User: What surface does this minibinder cover on its target, a DUF2442 domain-containing protein from Mycobacteriaceae?

Target: MELHSHLPKNLTDTDVVAVEVTAPFRVRVTHRDGTSTVHRFSSEEFTGIAEPLRNPKVFASAAVIGHCLGWDLHGGLYDRGGDALWLHAHGWCDGSHDLTAVVER

Starting binder: SLEELKEKVKKEIIKAIIDLIEEKGMTKEELEKLIKKLIFYNRPYIIKDEEGNEYSVPAAVERVLVRIFLRAQDKSIEEILKELKEMLQ

Advisor: It lies along the target strand from Leu77 to Asp79 and covers nearby Ile49, the helix carrying Asp83 and Leu87, the Trp92 loop and part of the N-terminal region. All structures and outcomes here are computed predictions, with nothing measured in a lab.

User: Trial 1 puts N42H and S56F into the binder. What happens?

Advisor: Binder Asn42, in a loop, grazes target Tyr78, Arg80, His97 and Asp98. Ser56, in binder strand 2, touches target Ile49 and Tyr78 and pairs backbones with Leu77. The variant ranks worse than the start, which remains the baseline, meaning the best design so far. No reliable complex emerges. Phenylalanine may crowd the strand pairing, but neither substitution is isolated.

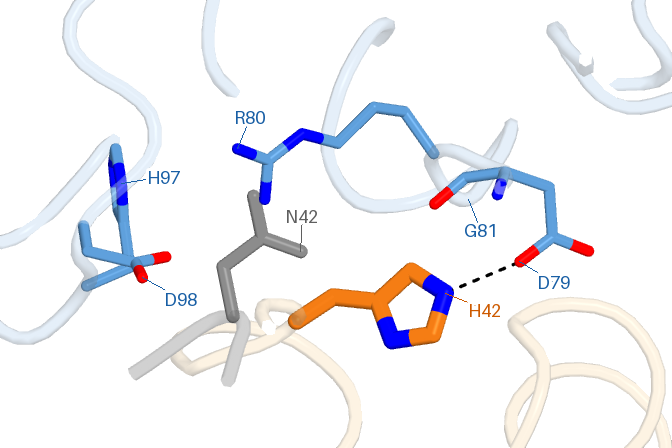
N42H near target Arg80, His97 and Asp98, with the old side chain gray, the new one orange and target residues blue. Here and below, any dashes link polar atoms that lie close in one sampled model; the description keeps to bonds found in a majority of the models.

User: What about trial 2, N53R?

Advisor: Asn53, in binder strand 2, only brushes target Gly75. Predicted binding is about the same, so the baseline stays. Arginine rests against Gly75, and binder Leu2 meets target Leu77, apparently to little effect.

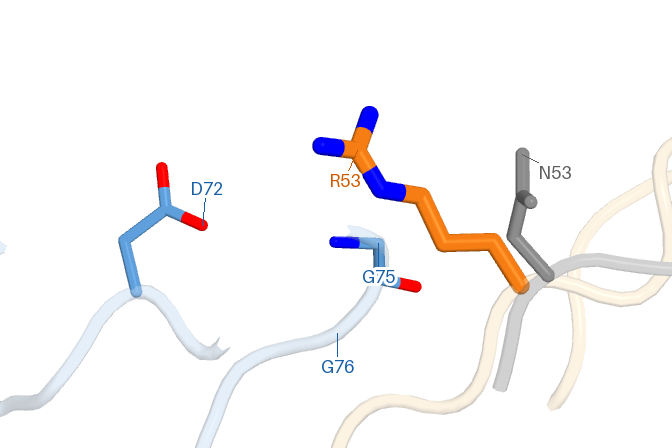
N53R near target Asp72, Gly75 and Gly76.

User: Trial 3 combines N42A and F69N. How does it fare?

Advisor: Binder Asn42 has its light contacts around target Arg80, while Phe69, in binder helix 3, lies against target Leu3. The pair scores below the baseline and is dropped. Its placement is uncertain, so contacts cannot explain the loss.

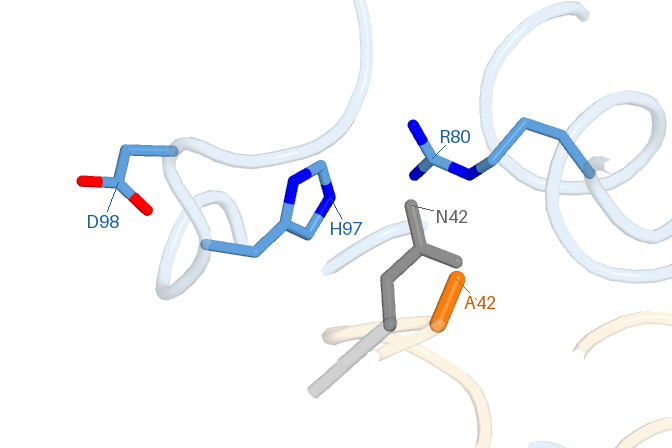
N42A near target Arg80, His97 and Asp98.

User: And trial 4, N53R with P58N?

Advisor: Binder Asn53 skims target Gly75, and Pro58, in binder helix 3, sits against target Asp79. Predicted binding is stronger, and both substitutions are kept. Binder Asn58 hydrogen-bonds to Asp79 twice, backbone to side chain and side chain to backbone, and binder Ser56 gains bonds to the same residue. Since N53R alone changes little, P58N probably deserves the credit: unlike proline, asparagine has backbone and side-chain NH groups to donate.

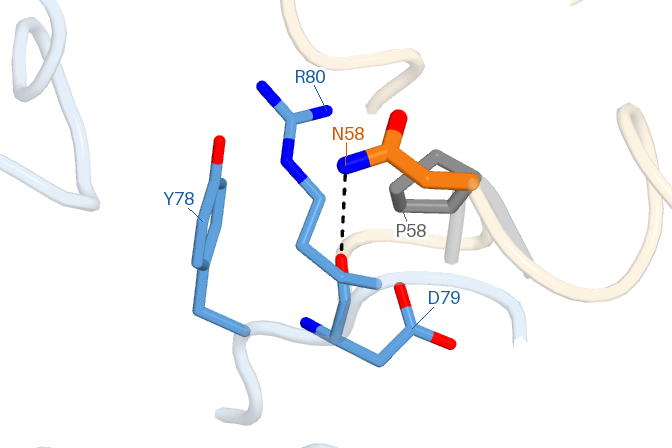
P58N near target Tyr78, Asp79 and Arg80.

User: What do F40N and N58K do in trial 5?

Advisor: Phe40, in binder helix 2, contacts target Leu87, His88 and His97, while binder Asn58 bonds to target Asp79. The combination is computed to be unfavorable and is discarded. Binder Asn40 hydrogen-bonds to His88 and His97, but binder Lys58 loses the Asp79 bonds and sits near the positive target Arg80. Charge repulsion, lost bonds or the missing aromatic ring could each contribute.

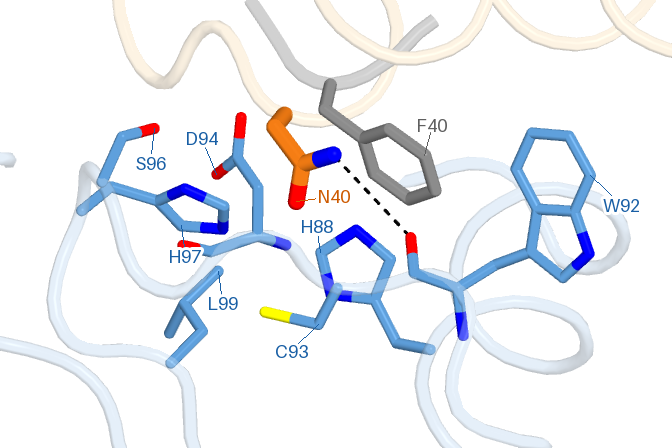
F40N near target His88, Asp94 and His97.

User: Trial 6 is V66Y. How does it rank?

Advisor: Val66, in binder helix 3, touches target Asp83 and Leu87. The variant ranks better and becomes the baseline. Tyrosine keeps those contacts and reaches target Leu11 and Thr14, while binder Phe69 and Gln73 now meet target Leu7. The larger ring plausibly covers more nonpolar surface in this version of the binder.

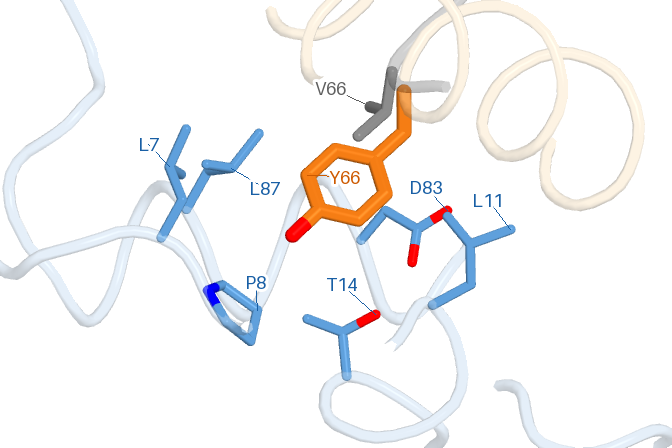
V66Y near target Leu11, Thr14, Asp83 and Leu87.

User: What comes of E54L in trial 7?

Advisor: Glu54, in binder strand 2, leans on target Ile49 and pairs backbones with target Leu77. The design scores about level with the baseline and is not adopted. Leucine retains Ile49 but loses the backbone bond, so a better nonpolar match may be offset by poorer pairing.

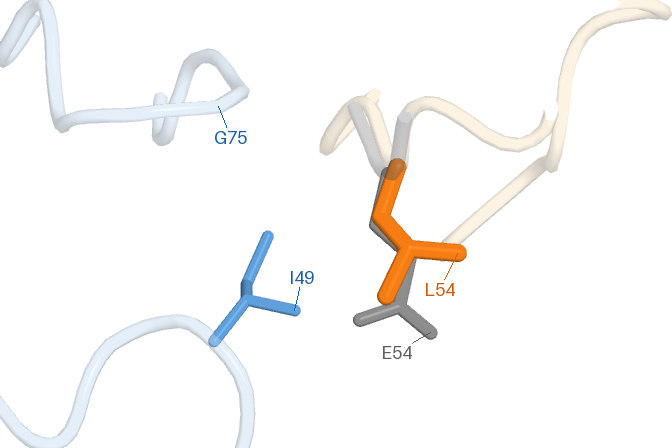
E54L near target Ile49 and Gly75.

User: And Y41Q with I46W, in trial 8?

Advisor: Binder Tyr41, in a loop, has no lasting target contact, and Ile46, in binder strand 1, touches target Ile49. Predicted binding is essentially unchanged, so neither is kept. Tryptophan still meets Ile49, and glutamine grazes target Arg80 and Leu99. Other new contacts, including a salt bridge from binder Glu62 to Arg80, bring no evident net benefit.

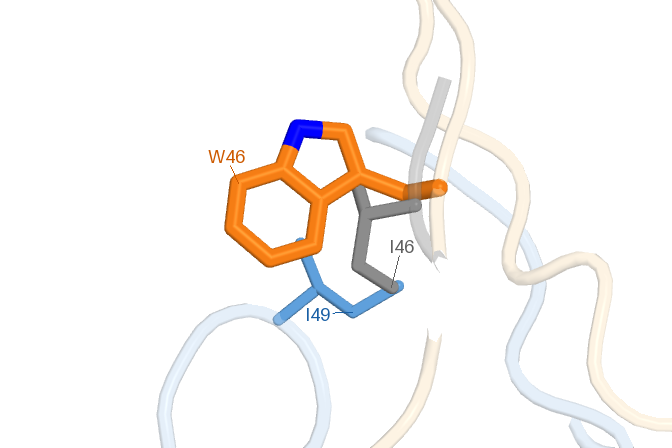
I46W beside target Ile49.

User: Trial 9 makes Y55S and N58Y. What is the result?

Advisor: Tyr55, in binder strand 2, lightly touches target Ile49 and Leu77, and binder Asn58 bonds to target Asp79. This design is predicted to bind far worse, and the baseline stands. No dependable pose is found. A bulky ring may disrupt the bonds around Asp79, though Y55S could also matter.

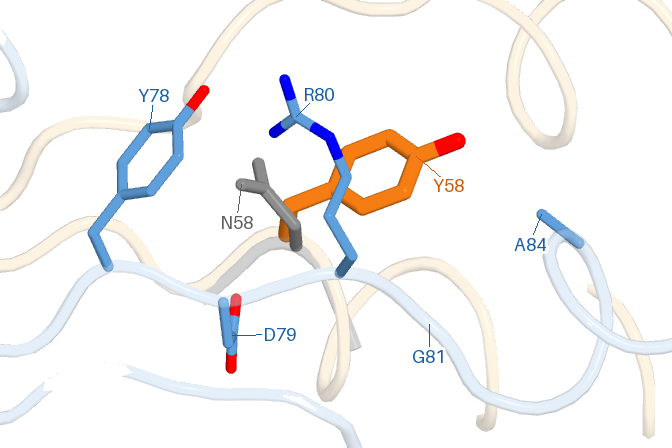
N58Y near target Tyr78, Asp79 and Arg80.

User: How about trial 10, P44A and E54Y?

Advisor: Binder Pro44, in a loop, rests on target Tyr78, while binder Glu54 contacts target Ile49 and Leu77. The pair ranks about the same and is left behind. Tyrosine keeps those partners and adds target Gly75 and Gly76, including a backbone bond to Gly75, but alanine hardly reaches Tyr78. The gain and loss may cancel.

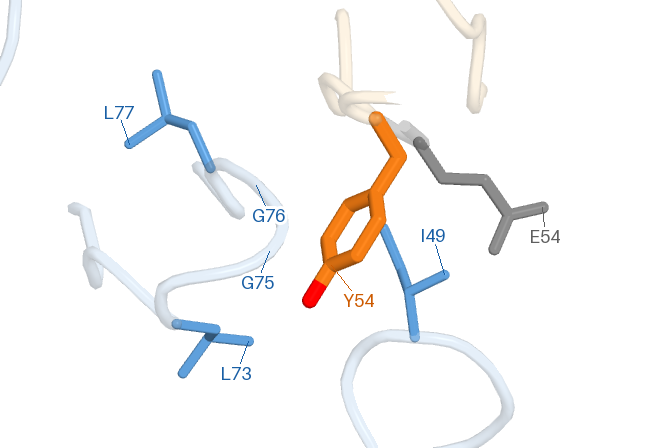
E54Y near target Ile49, Gly75, Gly76 and Leu77.

User: Trial 11 pairs K36R with P44N. What happens?

Advisor: Lys36, in binder helix 2, just reaches target Trp92, and binder Pro44 lies on target Tyr78. The pair is computed to be favorable, and both carry forward. Arginine hydrogen-bonds to the Trp92 backbone, while asparagine skims target Thr47 and Tyr78. That bond may help, although binder Arg43 now approaches the like-charged target Arg80. A similar bond appears in trial 10 without a net gain, so the cause remains uncertain.

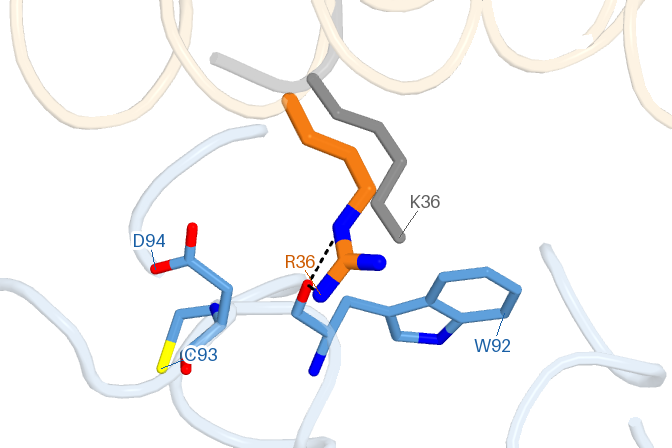
K36R near target Trp92, Cys93 and Asp94.

User: What does Q73H do in trial 12?

Advisor: Gln73, in binder helix 3, contacts target Leu7. Predicted binding is weaker, so the baseline holds. Histidine keeps Leu7 and hydrogen-bonds to target His4, but the binder loses packing against target Gly76, Gly81 and Leu11. In this setting, the local gain may cost some fit elsewhere.

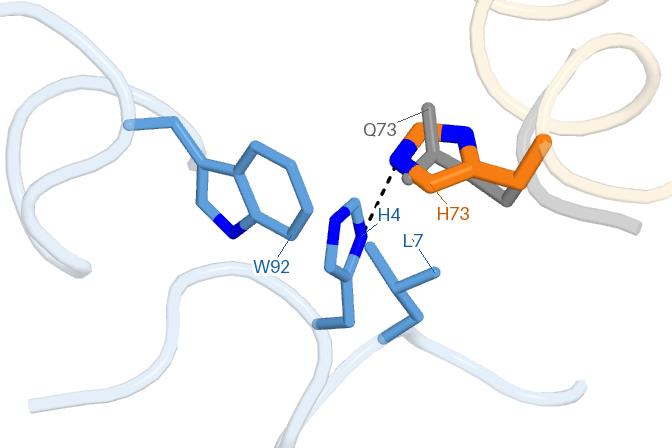
Q73H near target His4, Leu7 and Trp92.

User: And trial 13, R53Q with S56R?

Advisor: Binder Arg53 brushes target Gly75. Binder Ser56 pairs with target Leu77, touches Tyr78 and hydrogen-bonds to Asp79. The variant scores far below the baseline and is dropped, with no trustworthy complex to inspect. Arginine probably fits poorly in serine's small space, consistent with the S56F variant, though neither is tested alone.

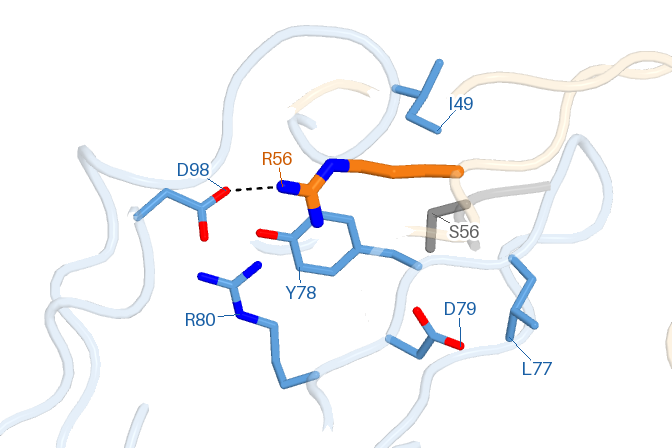
S56R near target Leu77, Tyr78 and Asp79.

User: Trial 14 brings E54L, Y66V, Q73H and D74E. How do they fare?

Advisor: Binder Glu54 contacts target Ile49 and Leu77; binder Tyr66 covers target Leu11, Thr14, Asp83 and Leu87; and binder Gln73 touches target Leu7. Asp74, in binder helix 3, has no stable partner on the target. The design is predicted to bind better, and all four enter the baseline.

Leucine keeps only Ile49, valine keeps Asp83 and Leu87, histidine spans target Leu7 and Trp92, and glutamate stays off the interface. The backbone of binder Arg43 now bonds to target Arg80. Earlier, E54L alone is neutral, Q73H alone ranks worse and tyrosine outranks valine, so these effects seem to depend on context. No single substitution can be credited.

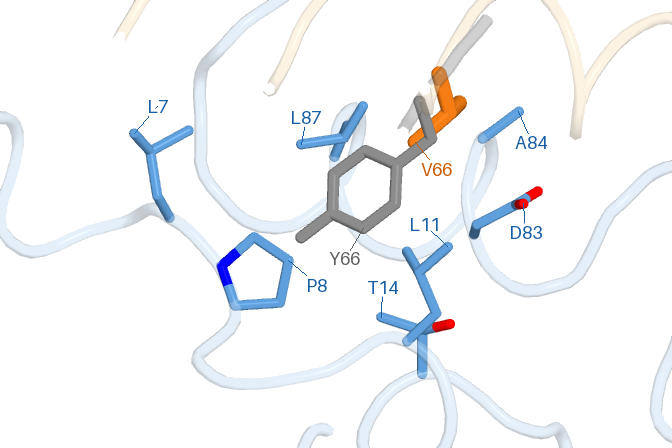
Y66V near target Leu11, Thr14, Asp83 and Leu87.

User: What about Y41S and K48E in trial 15?

Advisor: Neither Tyr41 in the binder's loop nor Lys48 in its strand 1 contacts the target consistently. The pair scores above the baseline and is kept. The new side chains make no steady contact either, but binder Asn42 and Ser56 gain hydrogen bonds to target Arg80 and Leu77, respectively, and binder Leu70 meets target Leu7. The effect is presumably indirect.

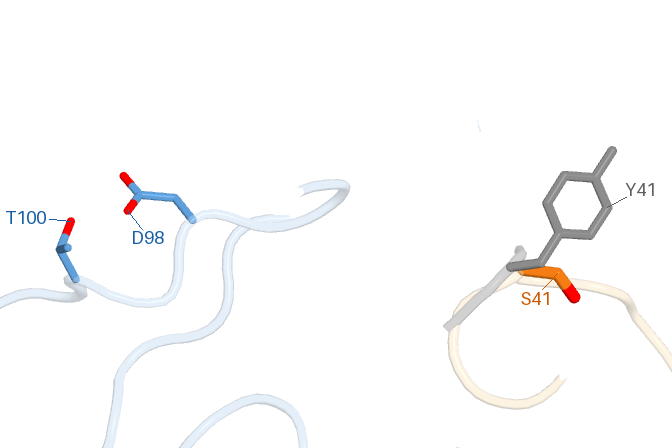
Y41S near target Asp98 and Thr100.

User: Trial 16 is N42D with N58L. What follows?

Advisor: Binder Asn42 hydrogen-bonds to target Glu45 and Arg80, while binder Asn58 bonds to target Asp79 and touches Arg80. Predicted binding is far weaker, leaving the baseline in place. Without a reliable pose, the reasons are tentative: aspartate could repel Glu45, and leucine's side chain cannot hydrogen-bond to Asp79.

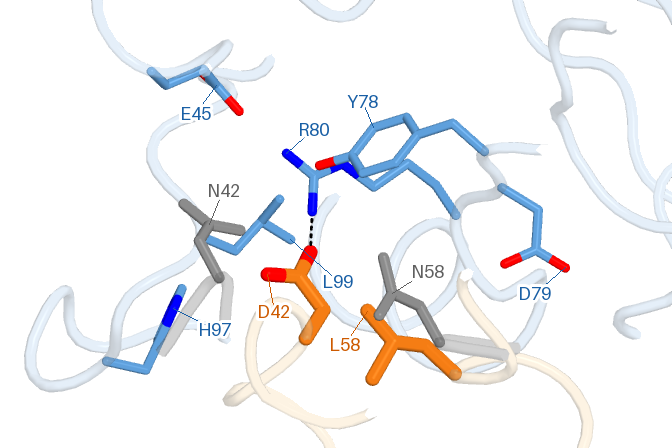
N42D and N58L near target Glu45, Asp79 and Arg80.

User: How do R63E and F69L rank in trial 17?

Advisor: Arg63, in binder helix 3, touches target Leu11 and forms a salt bridge with target Asp83. Binder Phe69 now lies against target Leu87 and Trp92. The pair ranks far worse and is discarded. Glutamate only grazes Asp83, leucine retains just Trp92, and binder Leu70 trades Leu11 for Trp92. Reversing the charge beside Asp83 is a likely cost, possibly compounded by losing the ring.

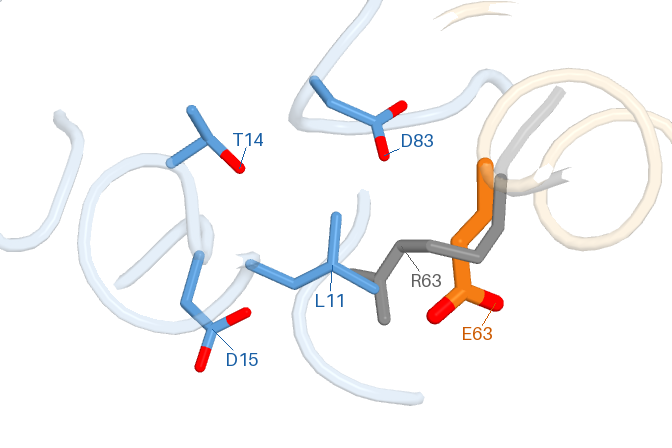
R63E near target Leu11, Asp15 and Asp83.

User: And trial 18, F40Y with Y55W?

Advisor: Binder Phe40 nestles against target Leu87, His88, Trp92 and Cys93, and binder Tyr55 skims target Ile49 and Leu77. The combination is computed to be unfavorable and is not kept. The new tyrosine bonds to the backbones of target Ala84 and His88 but leaves Leu87 and Trp92, while tryptophan settles on Leu77. Binder Asn42 and Arg43 lose their bonds to target Arg80, and binder Ser56 loses one to Leu77. These losses may outweigh the gains.

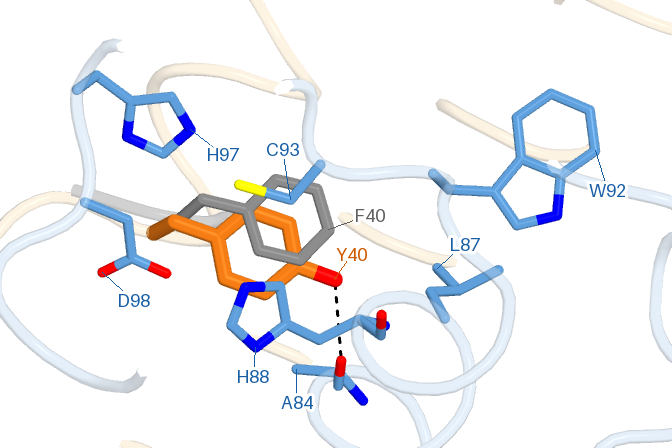
F40Y near target Ala84, Leu87, His88 and Trp92.

User: Which design is best overall?

Advisor: The design from trial 15 ranks far better than the start and has a confidently predicted interface. It carries K36R, Y41S, P44N, K48E, N53R, E54L, P58N, Q73H and D74E.

Final binder: SLEELKEKVKKEIIKAIIDLIEEKGMTKEELEKLIRKLIFSNRNYIIEDEEGRLYSVNAAVERVLVRIFLRAHEKSIEEILKELKEMLQ

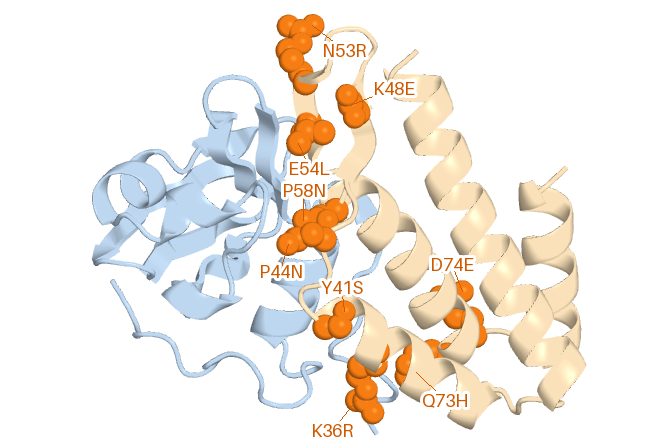
The whole final complex, with the target pale blue, the binder pale orange and side chains that differ from the start as orange spheres.

User: What does this target want from a binder?

Advisor: The predictions favor compact, polar residues along the target strand. Binder Ser56 pairs with target Leu77 and joins binder Asn58 and the backbone of binder Ala59 in bonding to target Asp79. The binder's loop at positions 42 to 44 adds hydrogen bonds to target Glu45, Tyr78 and Arg80. Complementary charges sit alongside, with binder Glu62 facing target Arg80 and binder Arg63 facing target Asp83.

Around that polar center, they favor nonpolar cover: binder Phe40 and Phe69 on target Leu87 and Trp92, binder Leu70 on target Leu7 and Leu11, and binder Ile46 on target Ile49. Binder positions 53 and 54 tolerate some variety, while the preferences at 66 and 73 appear to depend on context.

The predictions argue against bulky residues at binder position 56, replacing asparagine at 42 or 58, an acid at 63, and giving up phenylalanine at 40 or 69. Each of those warnings comes from paired substitutions, so the individual costs remain inferred.